User: The target is the copper-sensing transcriptional repressor CsoR from the Patescibacteria group.

Target sequence: MKSKKSARTSEKRVLHRIKIARGHLNTVLKMAEEGRYCIDVINQSRAVQNALKEADYLILKNHLETCVVDFIKQGKTKTSVEEVMKVFKNNR

Starting binder: SEARRALREIAREVRRALREARRKLPRREFRRFRRAARRVLRALDRYIRDGKVANLFIALMALERAMDYVEENEDIFDFLDEKGDELGSIAEAQ

Computed backbone of the complex, before any changes:
Amino acid sequence: MKSKKSARTSEKRVLHRIKIARGHLNTVLKMAEEGRYCIDVINQSRAVQNALKEADYLILKNHLETCVVDFIKQGKTKTSVEEVMKVFKNNR
Amino acid sequence: SEARRALREIAREVRRALREARRKLPRREFRRFRRAARRVLRALDRYIRDGKVANLFIALMALERAMDYVEENEDIFDFLDEKGDELGSIAEAQ
Repeated sequence: MKSKKSARTSEKRVLHRIKIARGHLNTVLKMAEEGRYCIDVINQSRAVQNALKEADYLILKNHLETCVVDFIKQGKTKTSVEEVMKVFKNNR
Repeated sequence: SEARRALREIAREVRRALREARRKLPRREFRRFRRAARRVLRALDRYIRDGKVANLFIALMALERAMDYVEENEDIFDFLDEKGDELGSIAEAQ
């Protein structure tokens, strides 16, 4: 059965954010090659940095969600805050 | 141009999603979605006026952010995901 938020959605969205950042960076390169005003280039460069941060956030969010799911699937008879925190600490 | 016509259609569809989100989302989440959706619309309008391709990538990221606020509404989410694919194809062609 398909999830309400399918696996394609999570991994596709990471890929999409990276692709958006790549495309935007290509426009920044063209602006720099054309000798566009430095502040305009910097503003667009910062927008690319923010796009990559959005991708990084989603990567981390997906990883943390996977860790929690895997813990539950191991069939532990109890789930406690301490056991979940150990998974975080060991999952470096 | 044909790209501008397609972008105007995407803008109309984003406005439709905004109306649907007003009916379906809790007030706080709707306000967040509305802010992101308005960024999409403003960026598309800028591209139509000035032809600067950077505005299409700004619109793409704003659309991704809008999808964050409708993750639990599969109909709106899937609709916007489809528009993101369409917008991305247009941006790559420029």

All structures and binding effects discussed here are inferred by computation, not observed.

Does the binder variant p.Met61Tyr/p.Met67Arg/p.Phe77Arg bind more tightly than the starting design?

Reply: No, predicted binding is far weaker, with no reliable placement. Binder Met61 originally packs against target Arg17, Ile20, Ala51 and Glu54. Binder Met67 and Phe77 rest on target Arg13, which may repel the new arginines, though no edit is isolated. The starting design remains the parent, the best design so far.

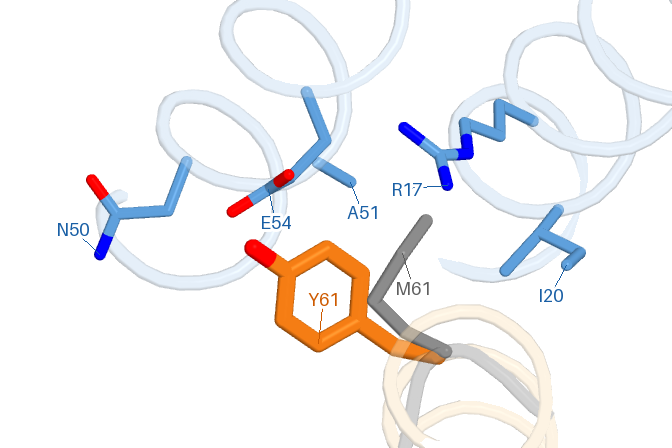
Edit p.Met61Tyr is overlaid on the parent's pose, with the old side chain gray, the new one orange, and target residues including Arg17, Ile20 and Glu54 blue. Only one of the repeated predictions is pictured each time, with dashes for its possible hydrogen bonds; a bond that most other predictions lack is treated as absent in the text.

User: Is p.Phe57Lys/p.Glu71Asp/p.Phe77Met predicted to strengthen or weaken binding?

Reply: To weaken it greatly, leaving no dependable complex. Binder Phe57 covers target Ile20, Gly23, His24 and Thr27, where burying lysine's charge could be costly. Shortening binder Glu71 might also strain its salt bridges to target Lys5, Arg13 and Lys61.

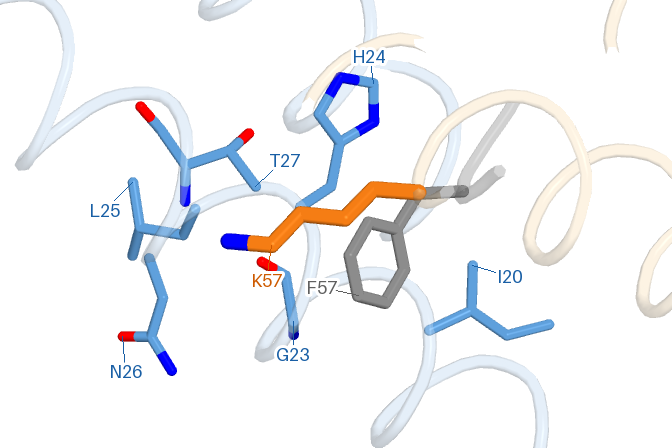
Edit p.Phe57Lys is overlaid on the parent's pose beside target Ile20, Gly23, His24 and Thr27.

User: If p.Ala43Leu/p.Lys52Glu were made, would binding suffer?

Reply: No, predicted binding improves, and this becomes the parent. In a binder loop, Glu52 forms a salt bridge with target Arg36, where lysine puts like charges together. That probably outweighs the packing binder Val53 and Phe57 lose on target Thr27. Binder position 43 has no lasting target contact either way, but could contribute indirectly.

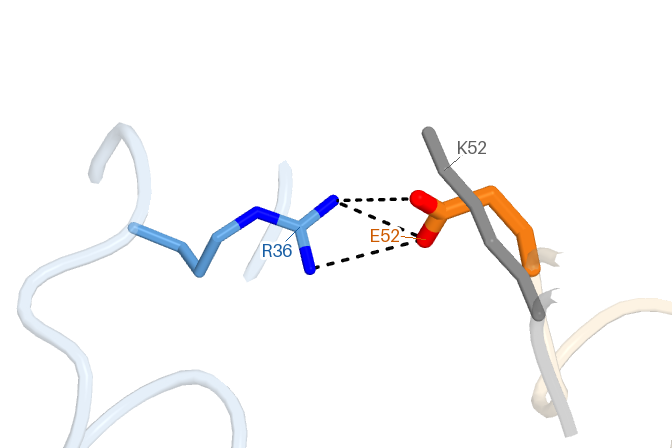
Edit p.Lys52Glu appears beside target Arg36.

User: What does p.Phe57Trp do to binding?

Reply: It strengthens predicted binding and is carried forward. On binder helix 3, tryptophan keeps phenylalanine's packing against target Gly23 and His24 and also reaches Ile20. It hydrogen-bonds to the target's Gly23 backbone and Thr27, suggesting that this patch suits a broad ring with a hydrogen-bond donor.

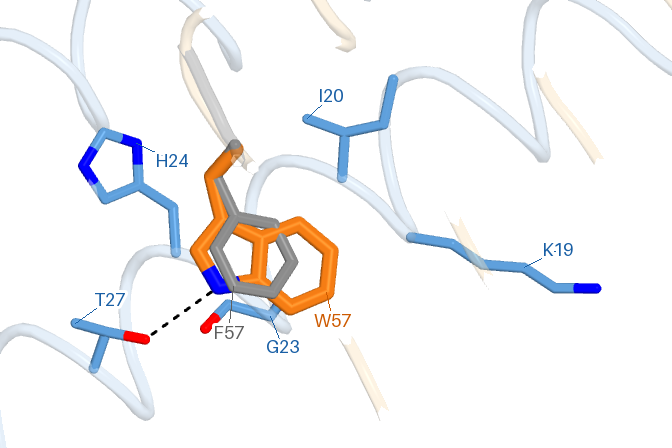
Edit p.Phe57Trp appears with target Ile20, Gly23, His24 and Thr27.

User: With p.Trp57Met/p.Ile58Ser/p.Met61Lys, would the binder hold on more firmly?

Reply: No, far less firmly in the prediction, which finds no convincing fit. The edits remove the tryptophan ring, shrink binder Ile58 where it meets target His24, and bring a charge near target Ile20 and Ala51. Each could undermine the packing.

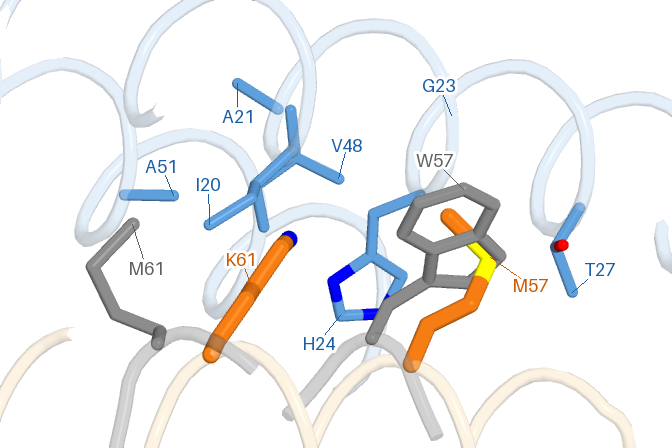
Edits p.Trp57Met/p.Met61Lys are overlaid on the parent's pose near target Ile20, His24 and Ala51.

User: Does p.Trp57Asn/p.Gly84Gln/p.Asp85Thr bind more tightly than the parent?

Reply: No, modelled binding is weaker. Binder Asn57 hydrogen-bonds to target His24 and Thr27 but no longer covers Ile20 or Gly23. Binder Thr85 forfeits a salt bridge to target Lys12, while binder Gln84 only grazes the surface. Either loss could matter.

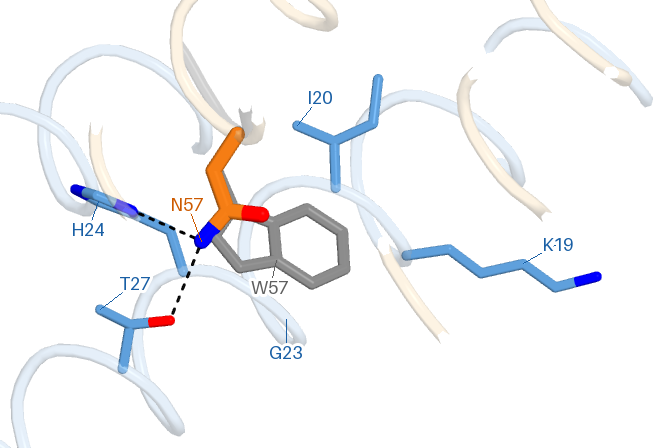
Edit p.Trp57Asn appears with target Ile20, Gly23, His24 and Thr27.

User: Is p.Trp57Leu expected to strengthen or weaken binding?

Reply: It is expected to weaken it sharply, with no trustworthy placement. Leucine lacks tryptophan's flat ring and cannot replace its hydrogen bonds to target Gly23 and Thr27, so hydrophobicity alone seems insufficient here.

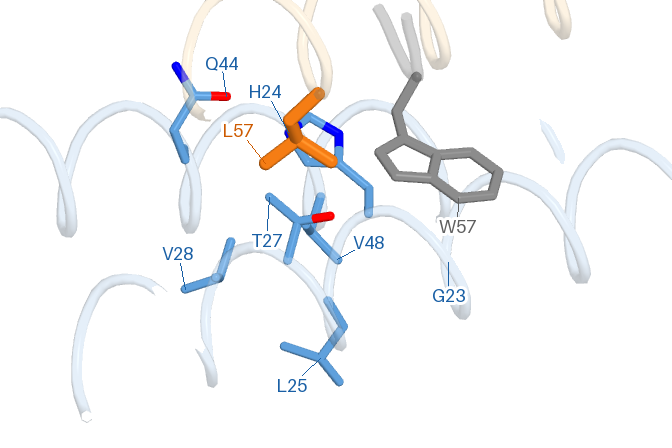
Edit p.Trp57Leu is overlaid on the parent's pose beside target Gly23, His24 and Thr27.

User: Would binding suffer with p.Ile58Leu/p.Met67Leu?

Reply: No, it is predicted to hold steady, and the parent stays. Binder Leu58 still packs against target His24, and binder Leu67 against target Arg13. Both helix 3 positions appear to accept a similar nonpolar side chain.

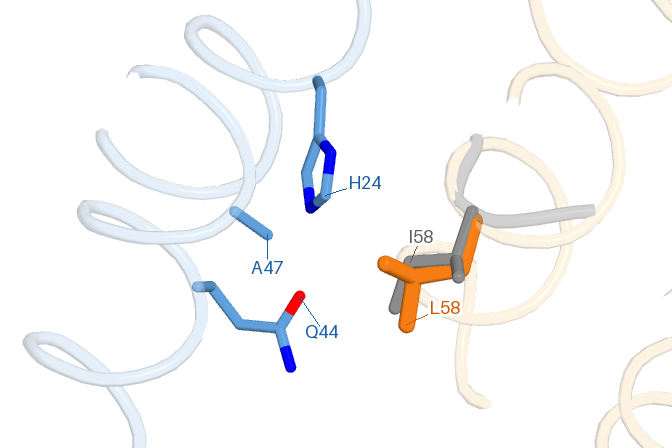
Edit p.Ile58Leu appears with target His24, Gln44 and Ala47.

User: What does p.Ala54Phe/p.Glu64Leu/p.Arg65Phe do to binding?

Reply: It severely weakens computed binding, leaving the arrangement uncertain. Nonpolar replacements cannot keep the salt bridges from binder Glu64 to target Arg13 and Arg17, or from binder Arg65 to target Glu54. Enlarging binder Ala54 may also crowd target Gln44.

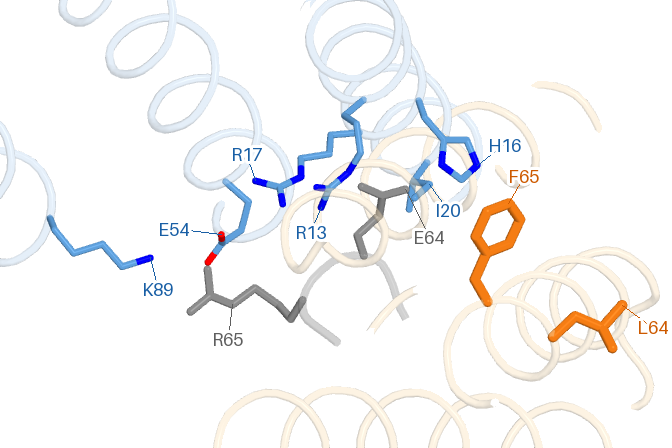
Edits p.Glu64Leu/p.Arg65Phe are overlaid on the parent's pose near target Arg13, Arg17 and Glu54.

User: Would p.Trp57Leu/p.Met67Gln/p.Glu74Tyr give a firmer hold?

Reply: No, the predicted hold is much weaker, without a credible complex. The leucine edit does comparable harm alone, so this says little about changing binder Met67, which lies against target Arg13, or binder Glu74, against target Lys5.

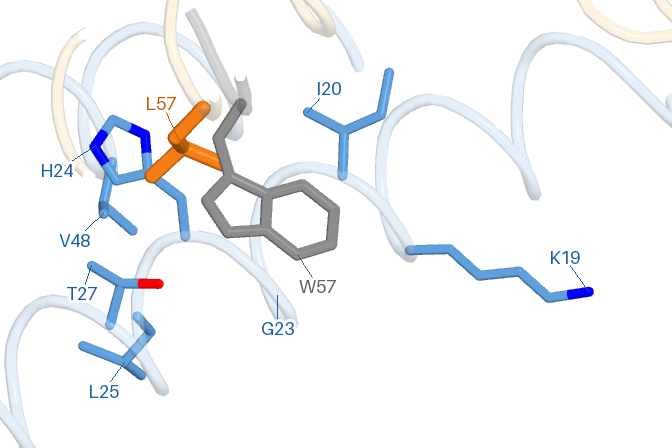
Edit p.Trp57Leu is overlaid on the parent's pose near target Ile20, Gly23, His24 and Thr27.

User: Does p.Arg65Val/p.Gly88Leu/p.Glu92Leu bind more tightly than the parent?

Reply: Yes, it is predicted to bind more tightly, and all three edits carry forward. On binder helix 4, Leu88 packs against target His16 and Lys19, where glycine has no stable contact. Binder Val65 gives up the salt bridge to target Glu54, and binder position 92 stays unengaged. Elsewhere, binder Glu71 gains a bridge to target Lys61, and binder Glu64 trades a hydrogen bond with target His16 for a backbone one with Arg17. The new packing plausibly helps, but no edit can be credited alone.

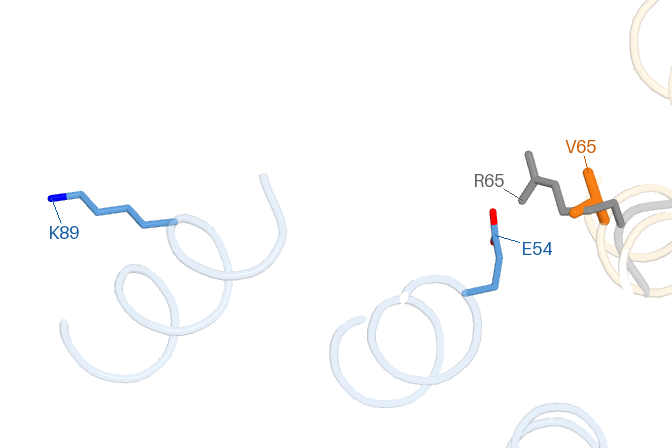
Edit p.Arg65Val appears with target Glu54 and Lys89.

User: Is p.Glu64Asp/p.Phe77Met/p.Asp78Glu predicted to strengthen or weaken binding?

Reply: Neither; predicted binding stays about the same, so the parent is kept. Binder Asp64 still pairs with target Arg13 and Arg17, and binder Glu78 with target Lys5, suggesting that either acid length works. Binder Met77 loses most of phenylalanine's packing on target Thr9 and Arg13, at no evident net cost.

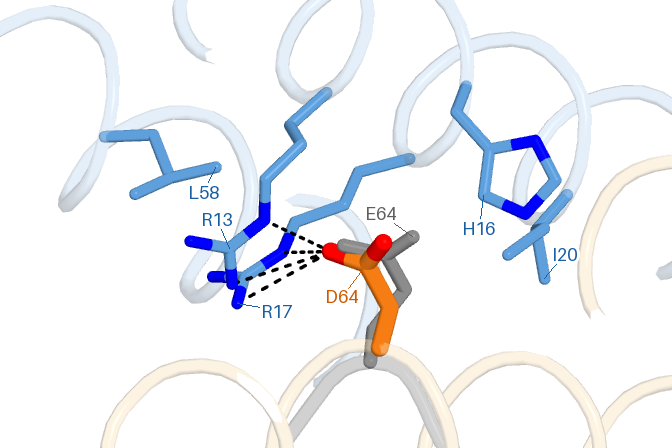
Edit p.Glu64Asp appears with target Arg13, His16 and Arg17.

User: If p.Trp57Thr/p.Glu74Ser were made, would binding suffer?

Reply: Yes, badly, according to the prediction, and no reliable binding mode emerges. Threonine is probably too small to span target Ile20, Gly23 and His24 as tryptophan does. Binder Glu74 only brushes target Lys5, making its replacement the less likely cause.

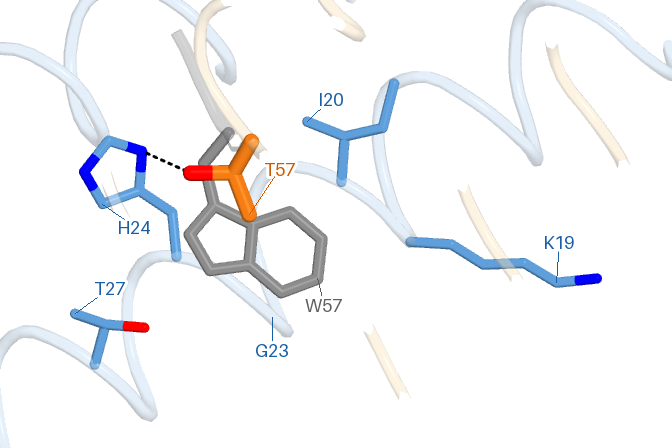
Edit p.Trp57Thr appears with target Ile20, Gly23, His24 and Thr27.

User: What does p.Trp57Asn do by itself?

Reply: It weakens predicted binding. Asparagine keeps the packing on target His24 and a hydrogen bond to Thr27, but loses the target's Ile20 and Gly23. That remaining bond may explain why it costs less than leucine.

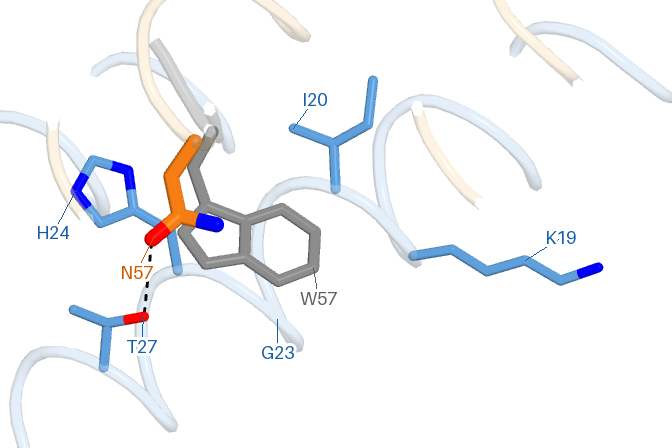
Edit p.Trp57Asn appears beside target Ile20, Gly23, His24 and Thr27.

User: With p.Glu64Lys/p.Asp78Asn, would the binder hold on more firmly?

Reply: No, it is modelled to hold far less firmly and cannot be placed with confidence. Binder Lys64 puts a positive charge where glutamate pairs with target Arg13 and Arg17, probably causing repulsion. Binder Asn78 also lacks the charge that pairs with target Lys5.

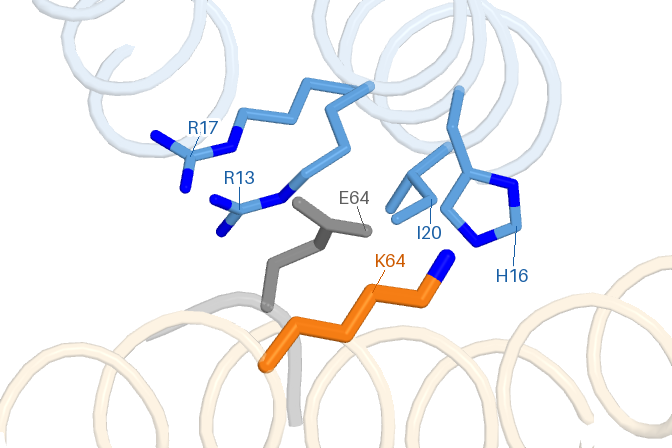
Edit p.Glu64Lys is overlaid on the parent's pose beside target Arg13, His16 and Arg17.

User: Does p.Asp78Ile/p.Asp81Gly bind more tightly than the parent?

Reply: No, predicted binding is essentially unchanged, and the parent stands. Binder helix 4 loses its salt bridges to target Lys5 and Lys12, including the one from unedited binder Asp85. These seem dispensable, which points to binder Lys64 as the main problem in the previous variant.

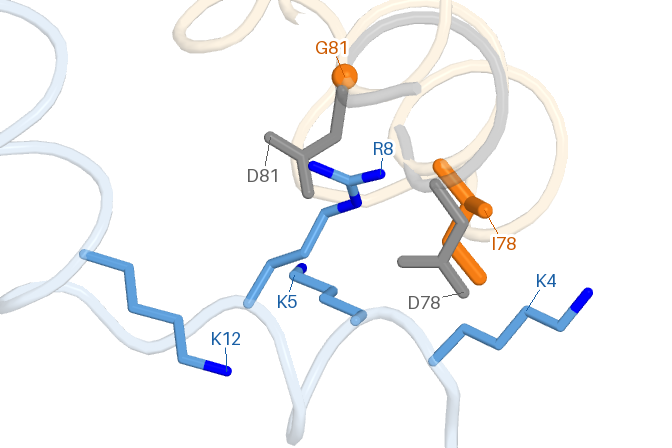
Edits p.Asp78Ile/p.Asp81Gly appear with target Lys5, Arg8 and Lys12.

User: Which design fares best overall?

Reply: The one carrying p.Ala43Leu/p.Lys52Glu/p.Phe57Trp/p.Arg65Val/p.Gly88Leu/p.Glu92Leu, predicted to bind far better than the start, with a confidently modelled interface.

Its sequence: SEARRALREIAREVRRALREARRKLPRREFRRFRRAARRVLRLLDRYIRDGEVANLWIALMALEVAMDYVEENEDIFDFLDEKGDELLSIALAQ

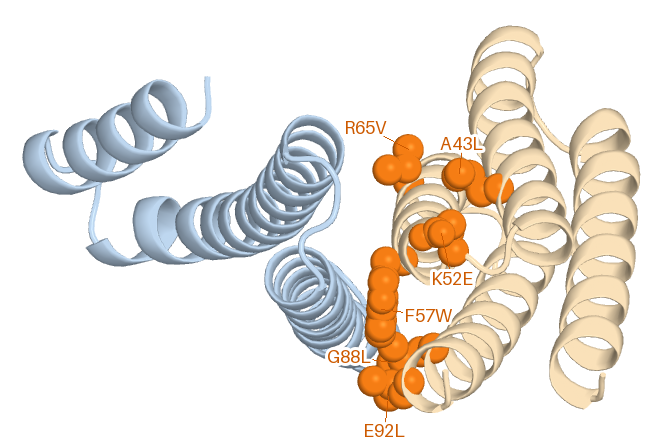
The whole final complex shows the target in pale blue, the binder in pale orange and side chains that differ from the start as orange spheres.

User: What does this target want from a binder?

Reply: The predictions favor an interface built on binder helix 3. Tryptophan is the best residue tried at binder position 57, covering target Ile20, Gly23 and His24 while hydrogen-bonding to Thr27. Nonpolar binder Met61 packs nearby, although it is never edited alone. Acids at binder positions 64 and 68 meet target Arg13 and Arg17, with either glutamate or aspartate serving at 64.

Around this core, the favored designs have an acid at binder position 52 facing target Arg36, and leucine at binder position 88 against target His16 and Lys19, though both arrive with other edits. Binder positions 58 and 67 accept leucine, and the acids at 78 and 81 appear optional.

The predictions argue against smaller, nonaromatic residues at binder position 57 and, on the evidence of combined edits, against removing or reversing the charge at 64 or putting lysine or tyrosine at 61.